# Changes to a minibinder for an actinomycete helix-turn-helix protein

The surface covered by the binder lay across several helices and connecting loops of the target, a helix-turn-helix protein from Actinomycetes. It was rich in arginine, with acidic and nonpolar side chains in between. The starting design, a 94-residue minibinder, met it with helices 3 and 4.

Target sequence: MVRLPLSPSEVDRGKRLGMALRRGRGARSILDTALAAGISPETLRKIETGRIATPAFPTIAAVADAIGLSLDEVWAEVREPEQRRSA

Starting binder sequence: SLQEQIMKVMKKMMEVIEKLEPGAIAEYEKLEKEYKEKAGKYSISELVSFFGKAADKINDKFEAANKGNKEAEKKYDKLAAQLDDLLIEFKKLA

Computed backbone of the complex, before any changes:
């Protein structure tokens, strides 16, 4: 199965997602967060750093739940600034 | 003994930490010394938290210094996985 390359905007969204999750994690450990989310610490590190730019939705939801972020809060960090607000 | 197991895992973690960030071990030698001198005064949970925070700090520094460097990332990922396994082992002792 062949995947298309990520666009620059998809890469940027992945970085914003990762930063939002890292900020939400705060002082909680990567290990405890990953275990609570049902993923490996390696996967969580890659998500937080944008090396996995498009994690599956269930994975995003599990991480958000583990760190106490709502999906609305995650989306607010991921979407483009001023996205469609004035148009 | 449990104490010996804790010390063994802690020593292994310190060795991996030194490979990940040469010179970093000095921050944690104080903890090891205090644990030896105050046997039973630190809970295993406190030690897991301390080394977990150490691992998180190292990750933050690595990403800040090496973003996009694929060779550095590959080497880092291998050592970080070793540290992850040791932290999980440590947590099981709690």
């Amino acid at each position: 199965m062949v995947r298309l390359p990520l666009s620059p905007s998809e890469v940027d969204r992945g970085k914003r997602l990762g930063m939002a999750l890292r900020r939400g994690r705060g002082a909680r450990s990567i290990l405890d967060t990953a275990l609570a989310a049902g993923i490996s610490p390696e996967t969580l590190r890659k998500i937080e750093t944008g090396r996995i730019a498009t994690p599956a939705f269930p994975t995003i939801a599990a991480v958000a739940d583990a760190i106490g972020l709502s999906l609305d809060e995650v989306w607010a960090e991921v979407r483009e600034p001023e996205q469609r607000r004035s148009a | 003994s449990l104490q010996e197991q804790i010390m063994k895992v802690m020593k292994k973690m310190m060795e991996v930490i030194e490979k990940l960030e040469p010179g970093a071990i000095a921050e944690y030698e104080k903890l090891e010394k205090e644990y030896k001198e105050k046997a039973g005064k630190y809970s295993i949970s406190e030690l897991v938290s301390f080394f977990g925070k150490a691992a998180d700090k190292i990750n933050d520094k690595f990403e800040a210094a090496n973003k996009g460097n694929k060779e550095a990332e590959k080497k880092y990922d291998k050592l970080a996985a070793q540290l992850d396994d040791l932290l999980i082992e440590f947590k099981k002792l709690a």

All structures and binding effects described here were predicted by computation, and none was measured. Each mutant was built from and compared with the reference, the best design up to that point. Changes always refer to binder residues.

## 1. D77N

D77N ranked lower than the starting design. On helix 4, D77 had formed a salt bridge with target R51 while lying near the like-charged target E42. The mutant could not be placed reliably, but a neutral amide may have given up more attraction than it relieved repulsion.

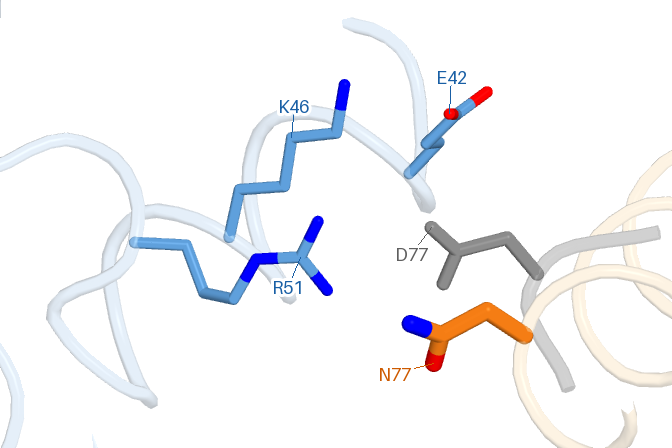
D77N with target E42, K46 and R51, showing the old side chain in gray, the new in orange and target residues in blue. Here and below, any dashes link polar atoms that lie close in one sampled model; only those that persist from model to model count as bonds in the text.

## 2. N59S and D60N

Together, N59S and D60N left the ranking essentially unchanged. On helix 3, N59 had rested against target I30 and R45, whereas serine only grazed R45. D60 had paired with target R22, and asparagine found no lasting partner. Binder D56 also lost contact with target S29. These interactions appeared dispensable, although the mutant was not adopted.

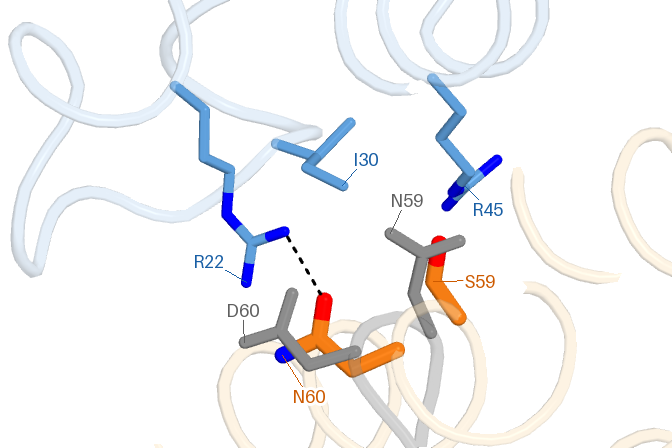
N59S and D60N with target R22, I30 and R45.

## 3. D56A and E73K

The mutant carrying D56A and E73K ranked far lower. D56, on helix 3, had formed a salt bridge with target R25, hydrogen-bonded to the target's I30 backbone and lain against S29 and I30. E73, on helix 4, had paired with target R51. No dependable binding geometry emerged. Deleting one carboxylate and reversing another charge opposite arginines could each have contributed.

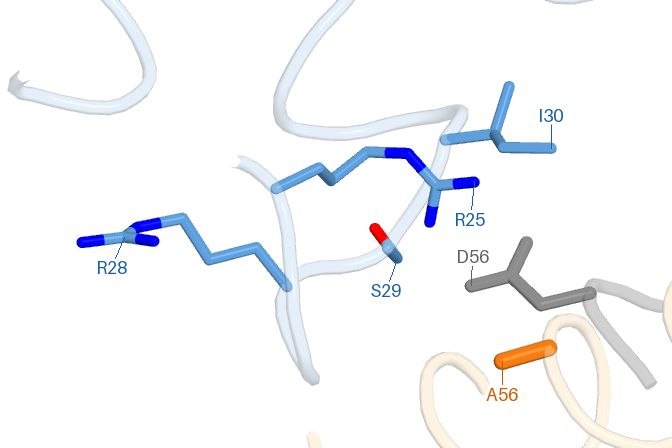
D56A, laid onto the earlier design's pose, with target R25, R28, S29 and I30.

## 4. E63R and A80V

Combining E63R with A80V also gave a much lower rank. E63, on helix 3, had leaned on target T49, and A80, on helix 4, had just reached target R45. The new contacts were uncertain. Added positive charge near target R51 or a branched side chain in a tight space were both plausible causes.

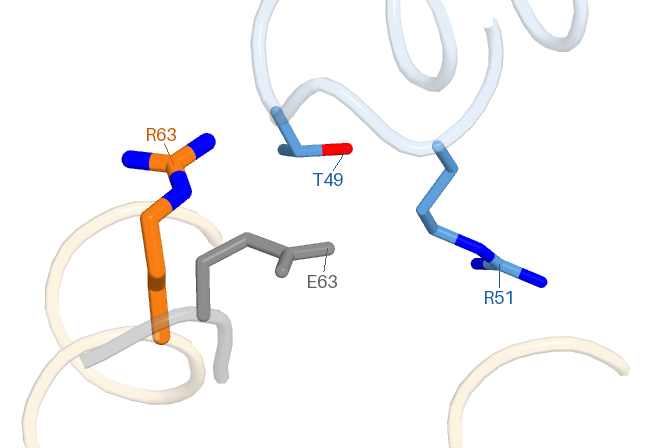
E63R with target T49 and R51.

## 5. E63D and L87K

E63D with L87K ranked lower, and its placement on the target was unreliable. Aspartate shortened the side chain that had reached target T49, while lysine put a charge on helix 4 where L87 had brushed the nonpolar target L31. Either could have been unfavorable.

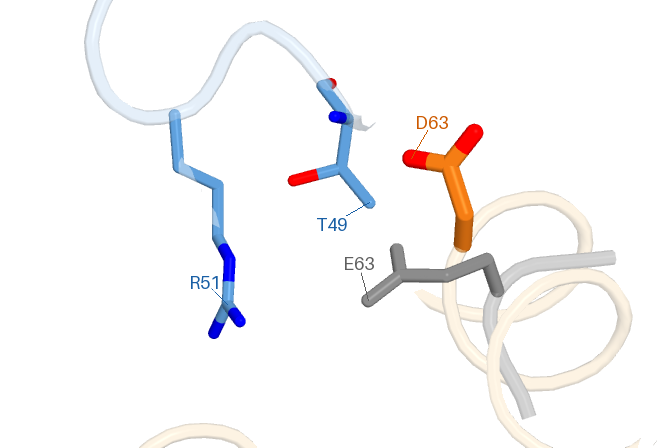
E63D with target T49 and R51.

## 6. K12E and G52A

K12E and G52A together ranked far higher, and this mutant became the reference. Position 12, on helix 1, had no persistent target contact before or after. On helix 3, alanine reached target L31, which glycine had not. Binder L87 also settled against L31 as I88 left it, N59 lost target I30, and D77 moved away from target E42.

A methyl group plausibly filled a small nonpolar gap and steadied the helix. However, K12E made the binder more negative opposite a basic surface, so the gain could not be assigned to either change alone.

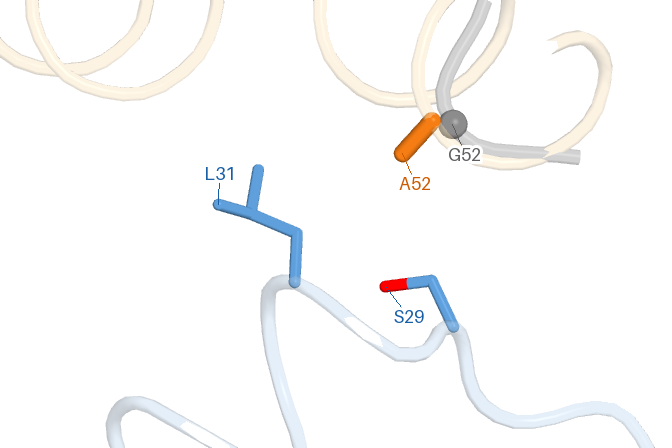
G52A with target S29 and L31.

## 7. D56Q

On its own, D56Q ranked far below the new reference. Glutamine is neutral and longer than aspartate, so it could not keep the salt bridge to target R25 and may have fitted poorly beside the target's I30 backbone. The modelled complex was too uncertain to confirm this.

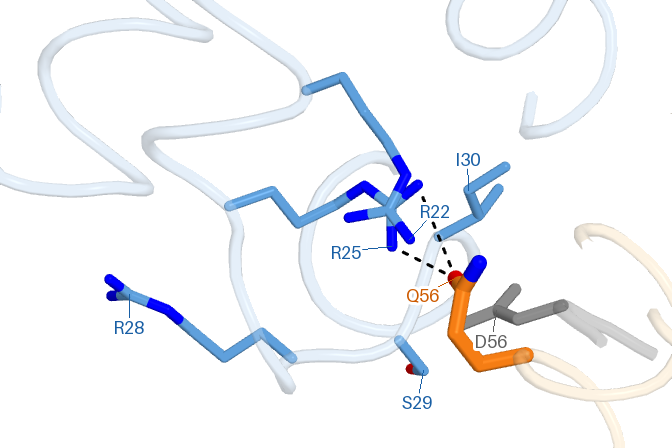
D56Q with target R22, R25, R28, S29 and I30.

## 8. D56E and E63D

Although both preserved charge, D56E and E63D ranked much lower. E56 kept the salt bridge to target R25 and both interactions with target I30, but no longer lay against S29. D63 scarcely reached target T49. Binder D77 and D84 both came near the like-charged target E42, with D84 also hydrogen-bonding to its backbone. Side-chain length therefore seemed to matter at one or both positions, perhaps by setting how the binder sat.

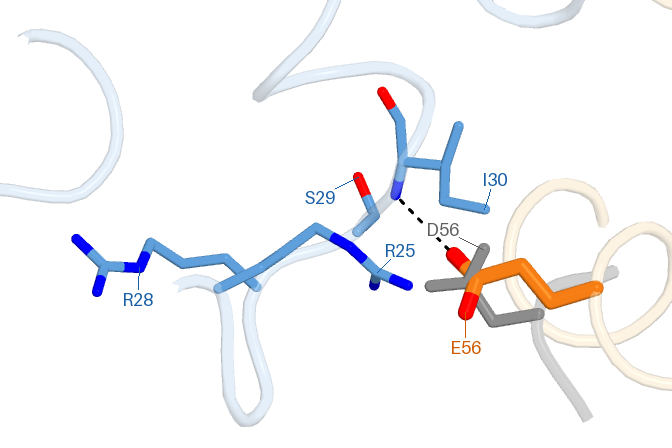
D56E with target R25, R28, S29 and I30.

## 9. E73N

E73N lowered the rank. Glutamate had lain along target R51 and formed a salt bridge with it, whereas the shorter, neutral asparagine made only glancing contact. This suggested that R51 was better served by a partner with both reach and negative charge.

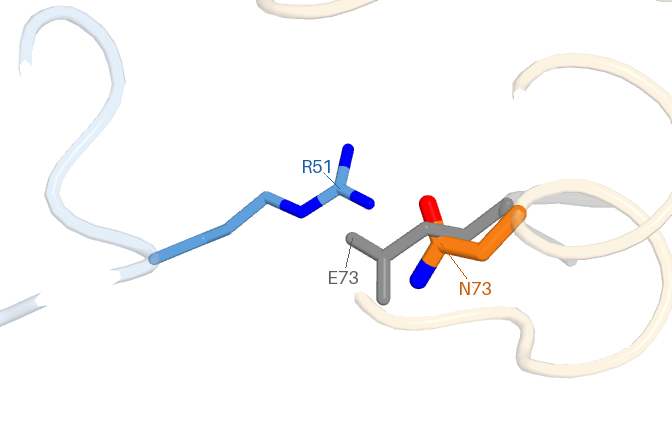
E73N with target R51.

## 10. D56L

A steep drop in rank followed D56L, which yielded no trustworthy arrangement of the complex. Leucine branches like aspartate but can neither pair with target R25 nor accept a hydrogen bond from the target's I30 backbone. Nonpolar bulk was apparently no substitute for those interactions.

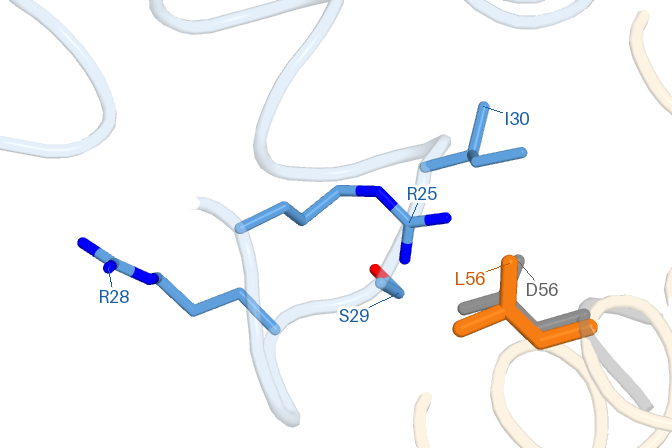
D56L, laid onto the earlier design's pose, with target R25, R28, S29 and I30.

## 11. A52Q

A52Q ranked lower than the reference. Glutamine gave up alanine's contact with target L31, instead touching target S29 and hydrogen-bonding to target D32. Binder D56 lost its close fit against S29 and I30, and I88 replaced L87 beside L31. The new hydrogen bond apparently did not compensate for disturbing these neighbors.

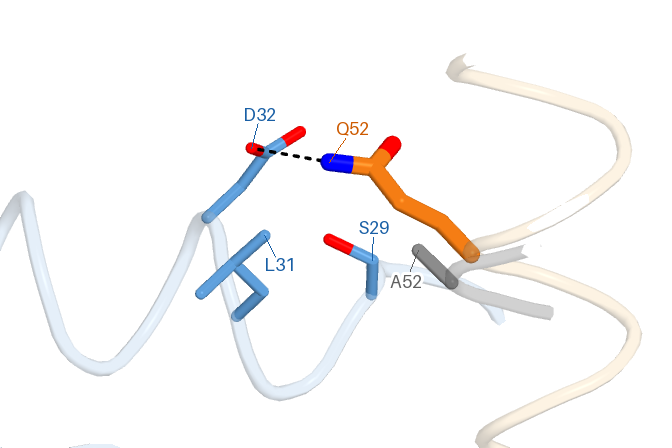
A52Q with target S29, L31 and D32.

## 12. D56Q and D77Q

Pairing D56Q with D77Q ranked far lower and left the binder's position unresolved. The changes removed the charges that had paired with target R25 and R51, respectively. Because D56Q alone had already caused a large drop, little could be inferred about D77Q.

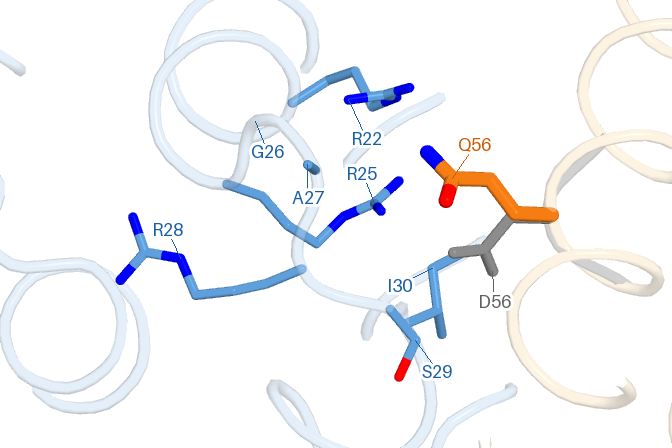
D56Q, laid onto the earlier design's pose, with target R22, R25, G26, A27, R28, S29 and I30.

## 13. K53H

K53H ranked higher and was carried forward in the reference. The lysine on helix 3 had made no stable target contact, while histidine hydrogen-bonded to the backbone of target A27, in the loop leading to I30. That bond probably helped, as may the removal of a positive charge near the target's arginines.

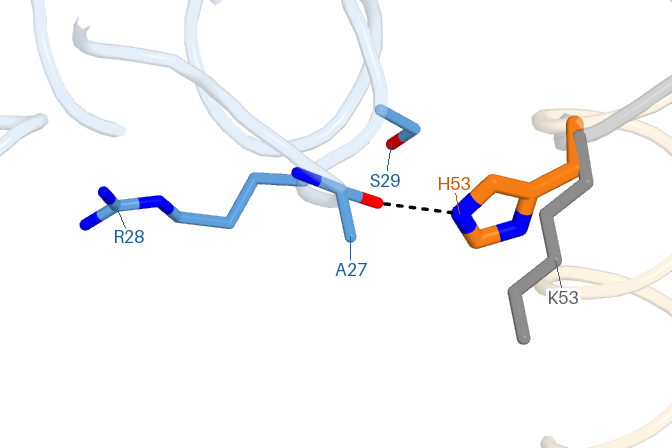
K53H with target A27, R28 and S29.

## 14. A52T

With A52T, the rank fell far lower. Threonine only skimmed target S29 and L31, where alanine had fitted against L31. Binder E73 loosened against target R51, L87 lost target L31, and I88 shifted from target L35 to L31. D60 gained a salt bridge to target R22, but D77 approached target E42. A polar, β-branched side chain, less suited to a helix, seemed to unsettle this close approach.

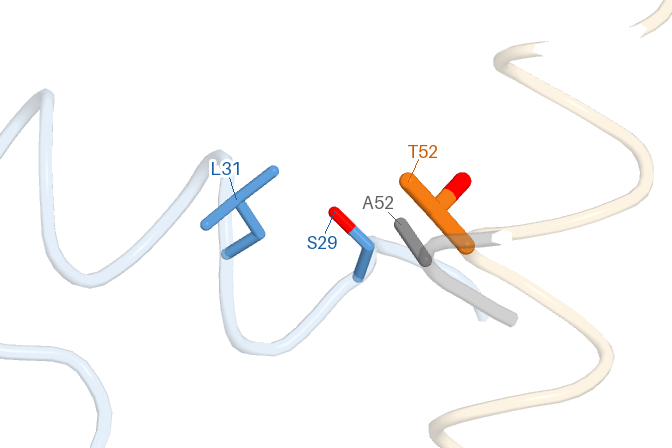
A52T with target S29 and L31.

## 15. I88V

I88V ranked about level with the reference, which was retained. On helix 4, the smaller side chain exchanged contact with target L35 for target P41. Binder D60, E63 and D77 gained salt bridges to target R22, R51 and R45, respectively, while N59 lost R45. Either nonpolar residue seemed acceptable, and the extra ion pairs brought no evident net benefit.

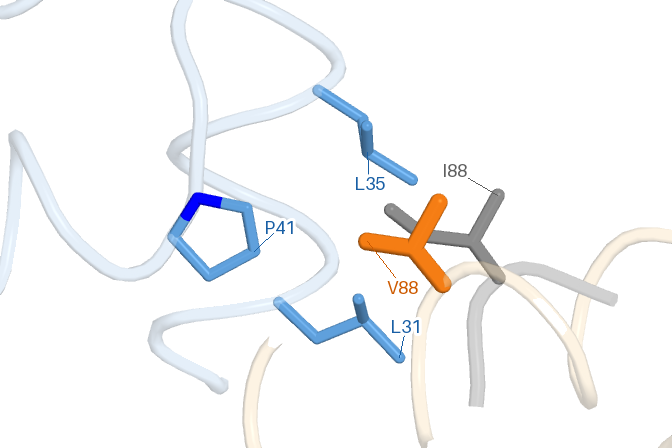
I88V with target L31, L35 and P41.

## 16. I25S and D84Y

The mutant with I25S and D84Y ranked higher and became the reference. Binder position 25, on helix 2, had no sustained target contact in either form. On helix 4, D84 had touched target P41 and paired with target R45. Tyrosine gave up that salt bridge but spread against target I30, L31, P41 and E42. Binder Y76 and D77 took up contacts with R45, the latter through a salt bridge, though D77 also neared E42.

Covering a largely nonpolar patch with an aromatic ring was the likelier source of the gain, but the two changes were not tested separately.

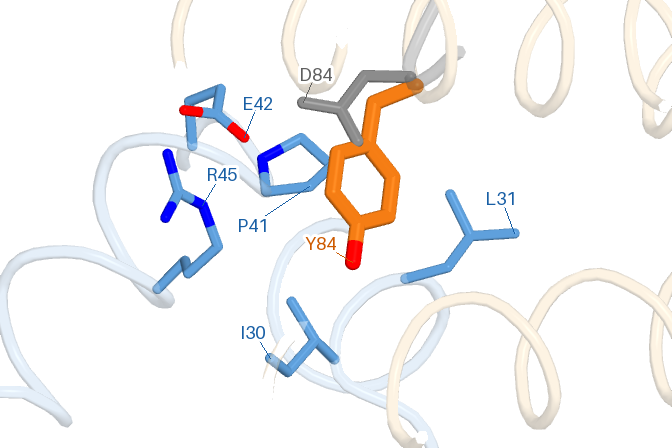
D84Y with target I30, L31, P41, E42 and R45.

## 17. A80R and A81Q

A80R with A81Q ranked much lower. On helix 4, A80 had lightly touched target E42 and R45, and A81 had sat against E42. R80 formed a salt bridge with E42 but lay close to the positive target R45 and R51, while Q81 made little contact with E42. R45 lost binder Y76 and D77 and paired with D60 instead. Repulsion and crowding probably outweighed the new ion pairs.

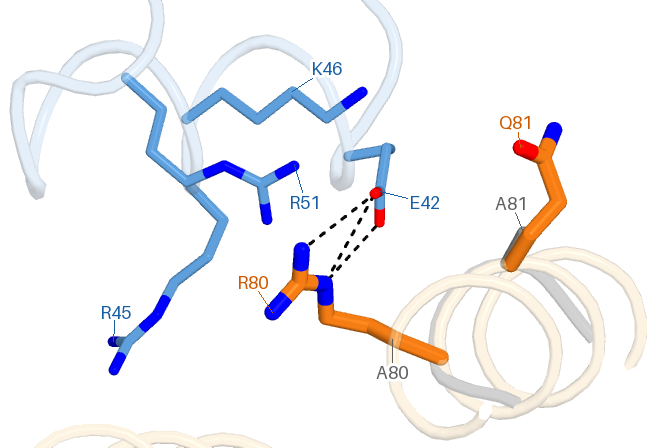
A80R and A81Q with target E42, R45, K46 and R51.

## 18. H53K and D56N

H53K and D56N together ranked lower. Restoring lysine removed histidine's hydrogen bond to the target's A27 backbone and its contact with target S29. N56 kept S29 and the hydrogen bond to the I30 backbone, but lost the salt bridge to target R25 and its fit against I30. Binder Y84 left target L31, while D77 and A80 settled against target R51 and R45, respectively. Since histidine had already outranked lysine, the cost of D56N itself remained unclear.

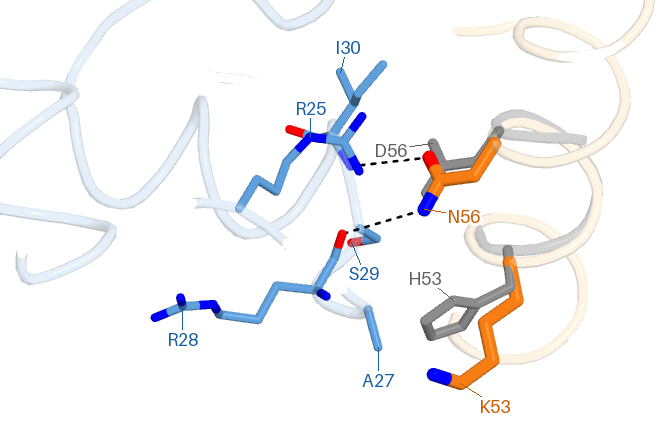
D56N and H53K with target R25, A27, R28, S29 and I30.

## The best design and what the target favored

Mutant 16 was the best design overall, carrying K12E, I25S, G52A, K53H and D84Y. It ranked far higher than the start, and its interface was predicted with confidence.

Final binder sequence: SLQEQIMKVMKEMMEVIEKLEPGASAEYEKLEKEYKEKAGKYSISELVSFFAHAADKINDKFEAANKGNKEAEKKYDKLAAQLYDLLIEFKKLA

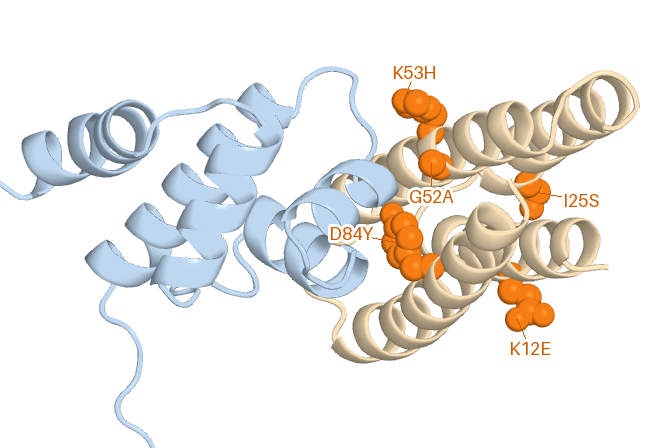
The whole final complex, with the target in pale blue, the binder in pale orange and side chains differing from the start as orange spheres.

On binder helix 3, the predictions favored aspartate at 56, which engaged both target R25 and the I30 backbone; every mutant that replaced it ranked lower. They also favored a small alanine at 52 against target L31 and histidine at 53 beside the target's A27 backbone. Binder N59 and D60 appeared less important.

On helix 4, they favored acidic residues at 73 and 77 facing target R51 and R45. The best design covered the target's I30, L31, L35 and P41 patch with an aromatic residue at 84 and aliphatic residues at 87 and 88, and its K91 paired with target D32. Glutamate at 63 and alanines at 80 and 81 were supported only by paired changes.

The predictions argued against neutralizing binder positions 56, 73 or 77, enlarging 52 beyond alanine, or adding long or positive side chains near the target's R45 and R51.